User: The target is a protein often found in actinomycetes clustered with signal peptidase and/or RNaseHII, possibly just one domain of it.

Target: MSAEDLENYETDMELQLYREYRDVVGLFTYVVETERRFYLANHVDLQARSADGEVYFDLTLQDAWVWDVYRSARFVKNVRVITFKDVNVEELAKSDDLELLKASDLGNDLGN

Starting nanobody, numbered sequentially: QVQLVESGGGLVQPGGSLRLSCAASGSGFIVLDMGWYRQAPGEQRESVASMDIDGITYYADSVKGRFTISRDNAKNTVALQMNSLKPEDTAVYYCHALVGRRGILRHYWGQGTQVTVSS

Expert: All structures and binding effects discussed here come from computation, not measurement.

User: What does G103N/L105Q do?

Expert: It comes out far behind in the prediction. In the binder's CDR3, G103 made a backbone hydrogen bond to target E14, and L105 lay against target F38 and W67. The variant has no reliable placement. Polar glutamine may suit those aromatics poorly, but either swap could be responsible.

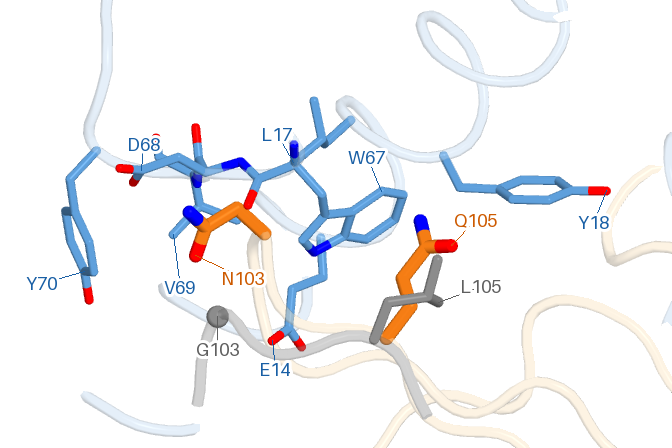
G103N/L105Q overlaid on the earlier pose near E14 and W67, with old side chains gray, new ones orange and target residues blue. Only one of the repeated predictions is pictured each time, with dashes for its possible hydrogen bonds; the text follows the consensus of the predictions, so the two can differ.

User: And S50K/R101S?

Expert: This is predicted to bind more weakly. CDR2 position 50, previously without a steady partner, only grazes target D96 as lysine, while CDR3 position 101 loses its backbone bond to target E14. The binder shifts, and its I56 leaves target R22.

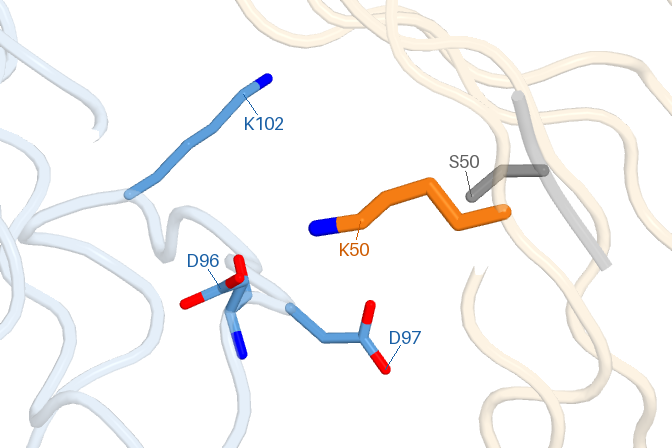
S50K near target D96, D97 and K102.

User: How about S50Q/G103F?

Expert: It is less likely to bind, by the model. The binder docks differently, with Q50 against target L101 and L106. F103 meets target F38 and W67, and its backbone bond moves from target E14 to Y21. The new contacts apparently don't make up for the old arrangement.

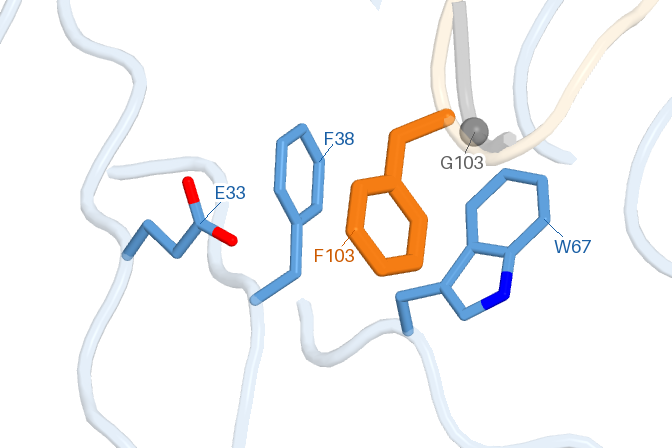
G103F near target E33, F38 and W67, with the old binder overlaid on the new pose.

User: What happens with L32T/R102N?

Expert: The variant falls far behind in the prediction, with no dependable pose. CDR1's L32 rested on target Y18 and W67, and CDR3's R102 bonded to target E14 through its backbone. Small, polar threonine probably covers those rings less well, though it isn't tested alone.

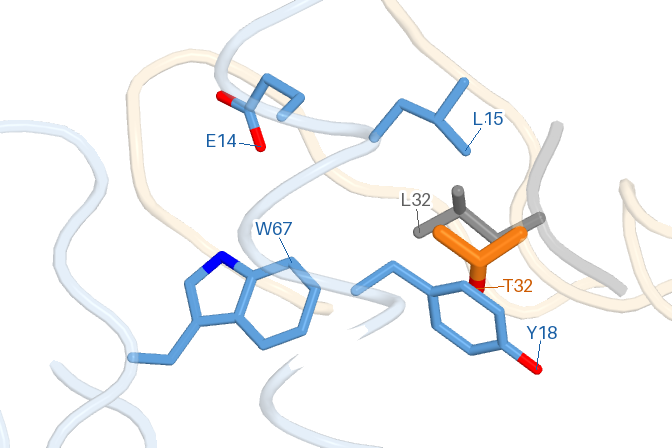
L32T near target Y18 and W67.

User: D52E/Y58E?

Expert: Predicted binding is much weaker, and the model cannot place the binder with confidence. In CDR2, D52 hydrogen-bonded to target Y18 and formed a salt bridge with target R22, while Y58 had no steady partner. Glutamate keeps the charge but may be too long at 52, and E58 adds negative charge near an acidic target loop.

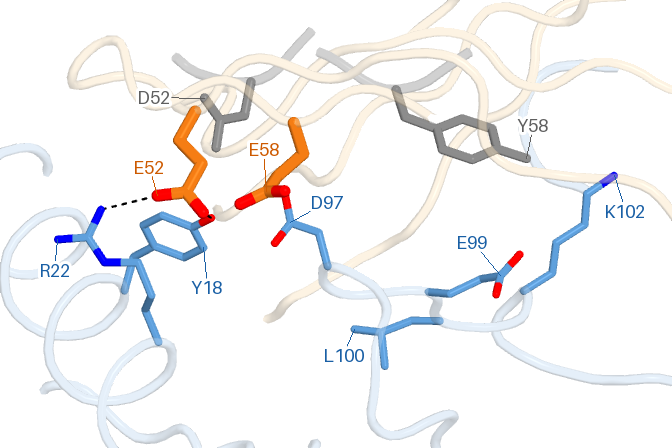
D52E/Y58E near target Y18, R22, D97 and E99.

User: What about L32V/D33G in CDR1?

Expert: It comes out behind in the prediction. The shorter V32 keeps target Y18 but loses W67, and position 33, unpartnered before, just brushes target L101. As the pose shifts, binder I53 leaves target Y18 and binder L105 leaves target F38, so thinner coverage of the aromatics is a plausible cause.

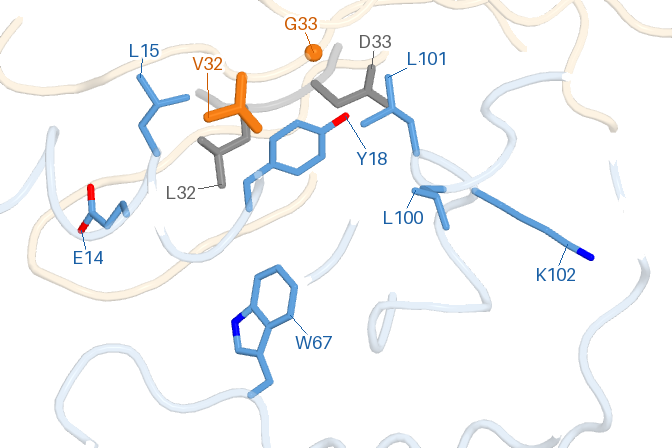
L32V/D33G near target Y18, W67 and L101.

User: And Y58R/L105V?

Expert: The prediction is about level, so the starting design remains the baseline. V105 holds target F38 and W67 as leucine did, suggesting that a smaller hydrophobic residue can serve. R58 reaches target L100, and binder L98 settles against target Y18, Y21 and F38, without net benefit.

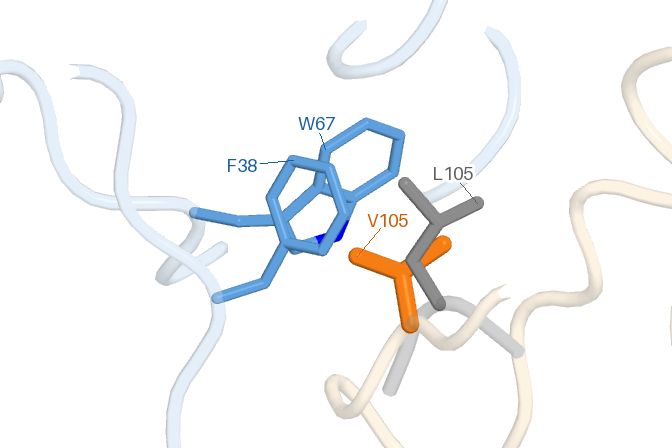
L105V beside target F38 and W67.

User: How does I53F/G103Y fare?

Expert: By the model, it is less likely to bind. CDR2's I53 fitted against target L15 and Y18, and G103 bonded to target E14. A ring might crowd position 53, but the pose is too uncertain to assign blame.

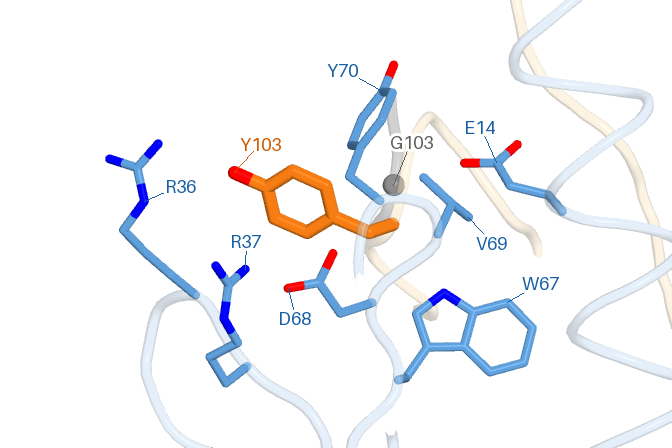
G103Y overlaid on the earlier pose near target E14, W67 and Y70.

User: What does G28R/G100S do?

Expert: It comes out ahead in the prediction and becomes the baseline. CDR3's G100 only skimmed target E14, whereas serine's hydroxyl can hydrogen-bond to it. In CDR1, G28 grazed target E7 and R28 finds no lasting partner, so serine is the likelier contributor. The pose shifts: binder R101 and R102 lose their bonds to E14, while binder R106 gains one to the backbone of target T34.

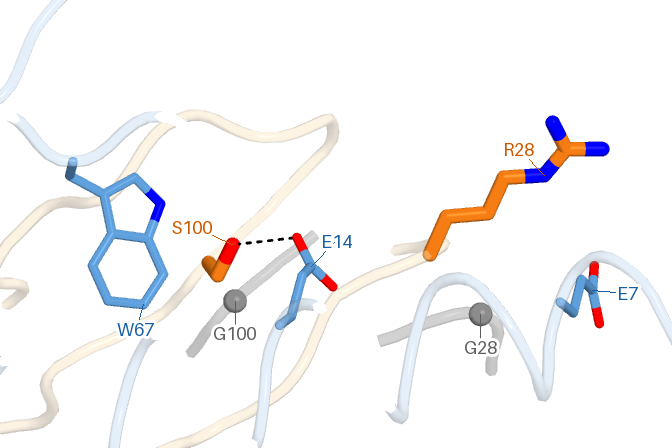
G28R/G100S near target E7, E14 and W67.

User: And G103Y/H107L on that baseline?

Expert: This is predicted to bind more tightly, and both swaps carry forward. Y103 keeps glycine's backbone bond to target W67, adds one to E14, and lays its ring against target E10, E14, V69 and Y70. CDR3 position 107 trades target F38 for V31 and a backbone bond to E33. G103Y also appeared in a losing variant, so the accompanying residues seem to matter.

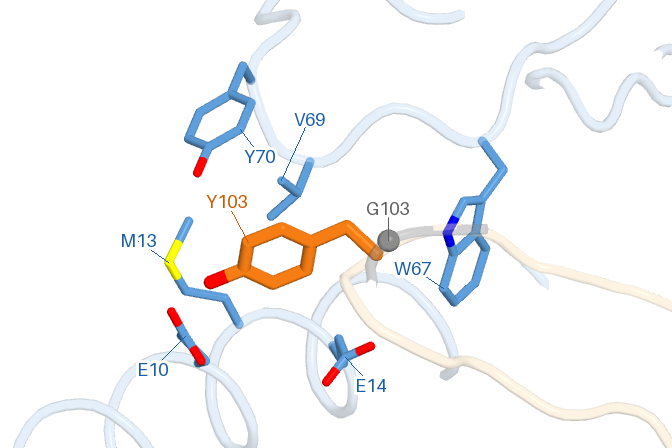
G103Y among target E10, E14, V69 and Y70.

User: I30P/I104N?

Expert: The model puts it behind the baseline. CDR1's P30 keeps target T11 and E14 and adds L15, and CDR3 position 104 goes from glancing contacts to a backbone bond with target W67. However, the shift pulls binder L98 off target Y18 and Y21 and breaks Y103's bond to E14, which may outweigh the gains.

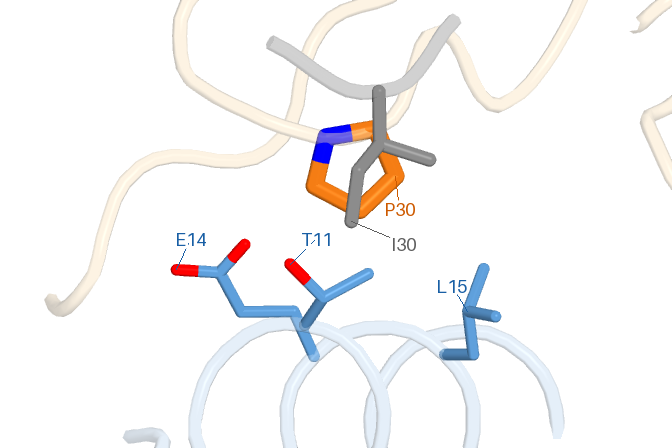
I30P near target T11, E14 and L15, with the old binder overlaid on the new pose.

User: What about D52Q/R106G?

Expert: It is far less likely to bind, by the model. Neutral Q52 hydrogen-bonds to target R22 but loses the salt bridge and the hold on Y18. In CDR3, glycine lacks the side chain that R106 bonded to the backbone of target T34, E35 and R37. Binder D54 also loses its salt bridge to target R19, so both loops give up polar anchors.

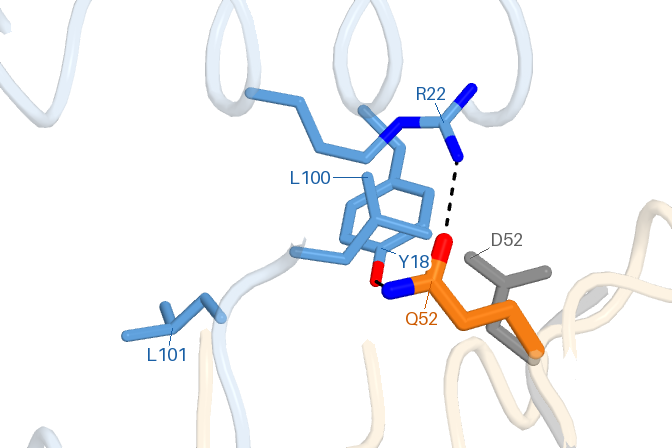
D52Q near target Y18 and R22, with the old binder overlaid on the new pose.

User: How about D33V/I56G?

Expert: Predicted binding tightens, making this the new baseline. D33 hardly reached target Y18, while valine nestles against Y18 and L100, nonpolar surfaces that plausibly suit it better than a charge. CDR2 position 56 gives up target R22 and only grazes target L98. In the shifted pose, binder framework residue Y37 bonds to the backbone of target E99 and L101.

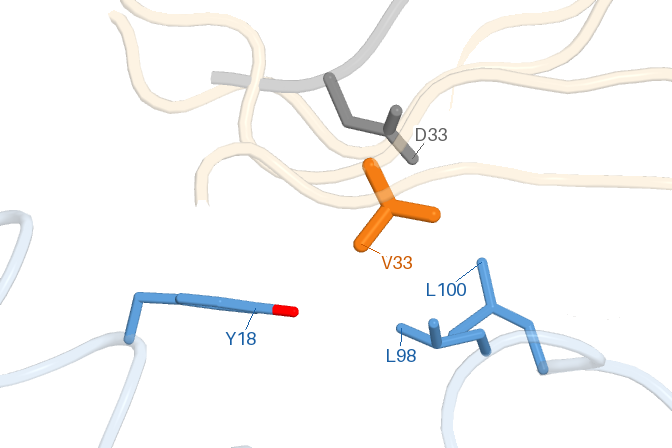
D33V beside target Y18, L98 and L100.

User: And I53V/L105D?

Expert: That lands far behind in the prediction, without a trustworthy pose. I53 covered target L15 and Y18, and L105 covered target F38 and W67. Burying a charge against those rings is probably costly, though the shorter V53 may contribute.

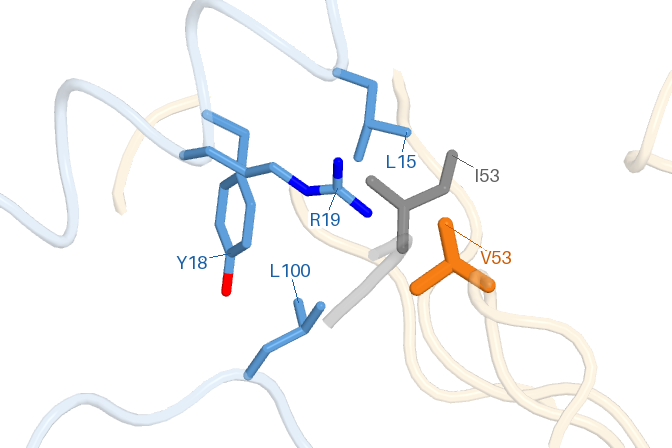
I53V near target L15 and Y18.

User: What happens with S100P/Y103E?

Expert: It is predicted to bind much more weakly. P100 touches target E14 and W67 but cannot donate serine's hydrogen bond. E103 leaves the site the ring occupied and forms a salt bridge with target R37, while sitting close to the like charge of target D68.

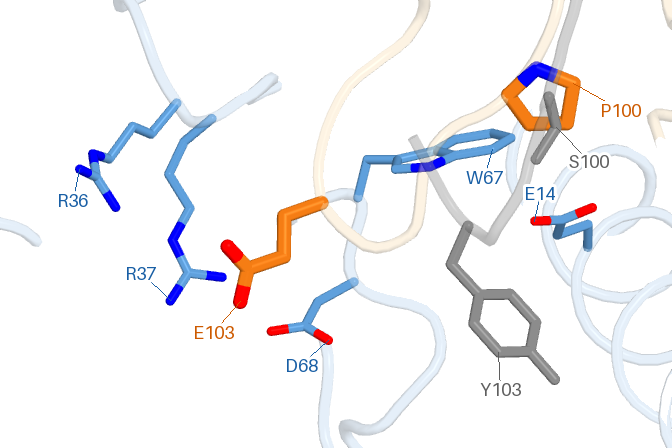
S100P/Y103E near target E14, R37 and D68, with the old binder overlaid on the new pose.

User: And S100K/Y103I?

Expert: The model rates it much less likely to bind. K100 replaces serine's hydrogen bond with a salt bridge to target E14, but I103 loses the ring's contacts and merely skims target W67. Binder I30 also slips off target T11 and E14. Hydrophobicity alone may not be enough at 103.

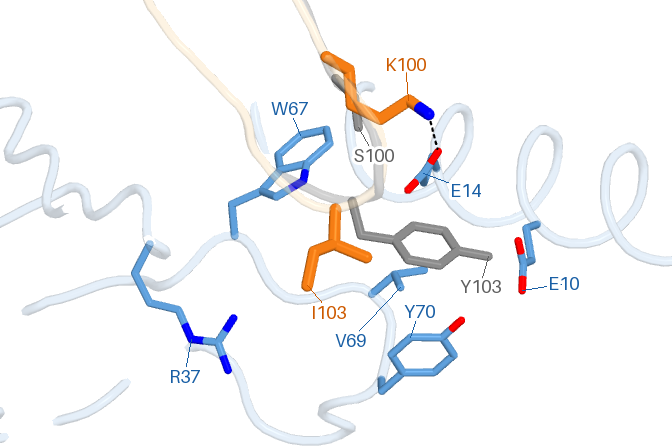
S100K/Y103I near target E14, W67 and Y70.

User: What does Y103F/Y108E do?

Expert: It pulls ahead in the prediction and becomes the baseline. F103 keeps the ring contacts with target E10, E14, V69 and Y70, so the hydroxyl looks dispensable, and its backbone now bonds to E14 as well as W67. CDR3 position 108 has no steady partner either way, and the contacts only partly explain the gain.

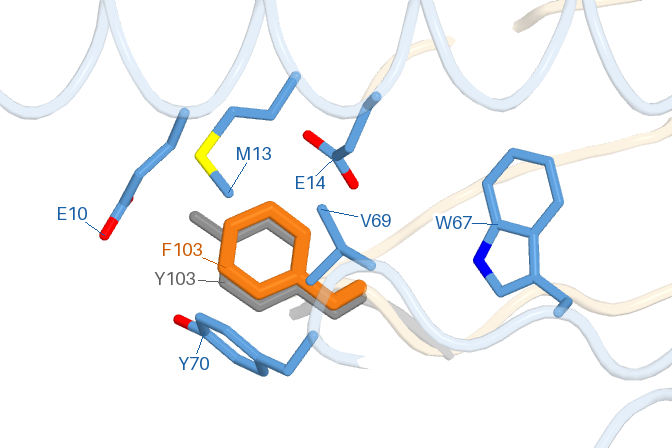
Y103F among target E10, E14, V69 and Y70.

User: How about V33L/F103G?

Expert: This is predicted to bind more weakly. L33 retains target L98 but loses Y18 and L100, while G103 keeps only the backbone bond to target E14. Binder Y37 moves from the backbone of target E99 and L101 to D96 and D97. Either the missing ring or the larger leucine could be the cause.

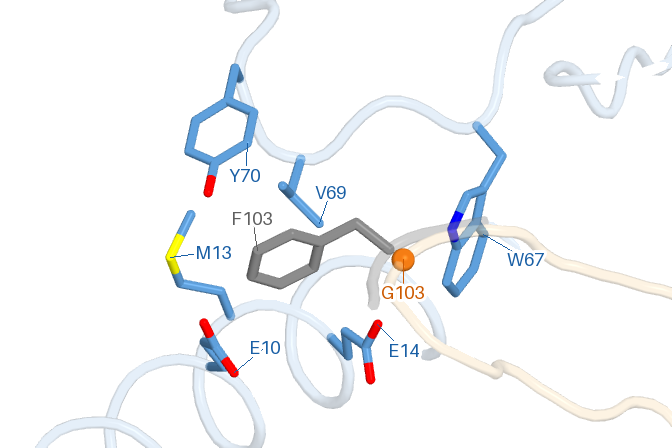
F103G near target E10, E14, V69 and Y70.

User: Which design is best overall, and what does this target want?

Expert: The best carries G28R/D33V/I56G/G100S/G103F/H107L/Y108E. It comes out far ahead of the start in the prediction, with a confidently modelled interface.

Its sequence is: QVQLVESGGGLVQPGGSLRLSCAASGSRFIVLVMGWYRQAPGEQRESVASMDIDGGTYYADSVKGRFTISRDNAKNTVALQMNSLKPEDTAVYYCHALVSRRFILRLEWGQGTQVTVSS

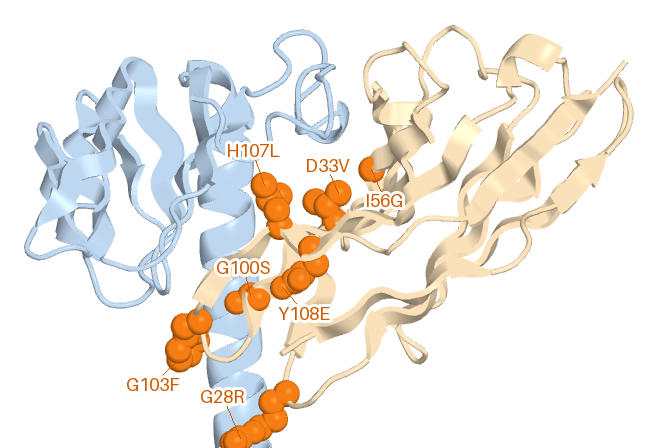
The whole final complex, with the target pale blue, the binder pale orange and side chains that differ from the start as orange spheres.

The predictions favor hydrophobic cover for the target's aromatics: binder L32 on Y18 and W67, V33 and I53 on Y18, and leucine or valine at 105 on F38 and W67. They also favor short, acidic binder residues D52 and D54 facing target R22 and R19, and a small hydrogen-bond donor, S100, at target E14. With S100 and L107 present, a ring at binder 103 suits the site by target V69 and Y70. Binder framework residues, including Y37 and R45, hold the target's stretch from E99 to L106.

Because swaps came in pairs, individual effects remain inferences. Still, the predictions argue against polar or charged residues at binder 105, shrinking L32, replacing D52 or I53, stripping R106 of its side chain, and giving up the ring at 103 once it is seated.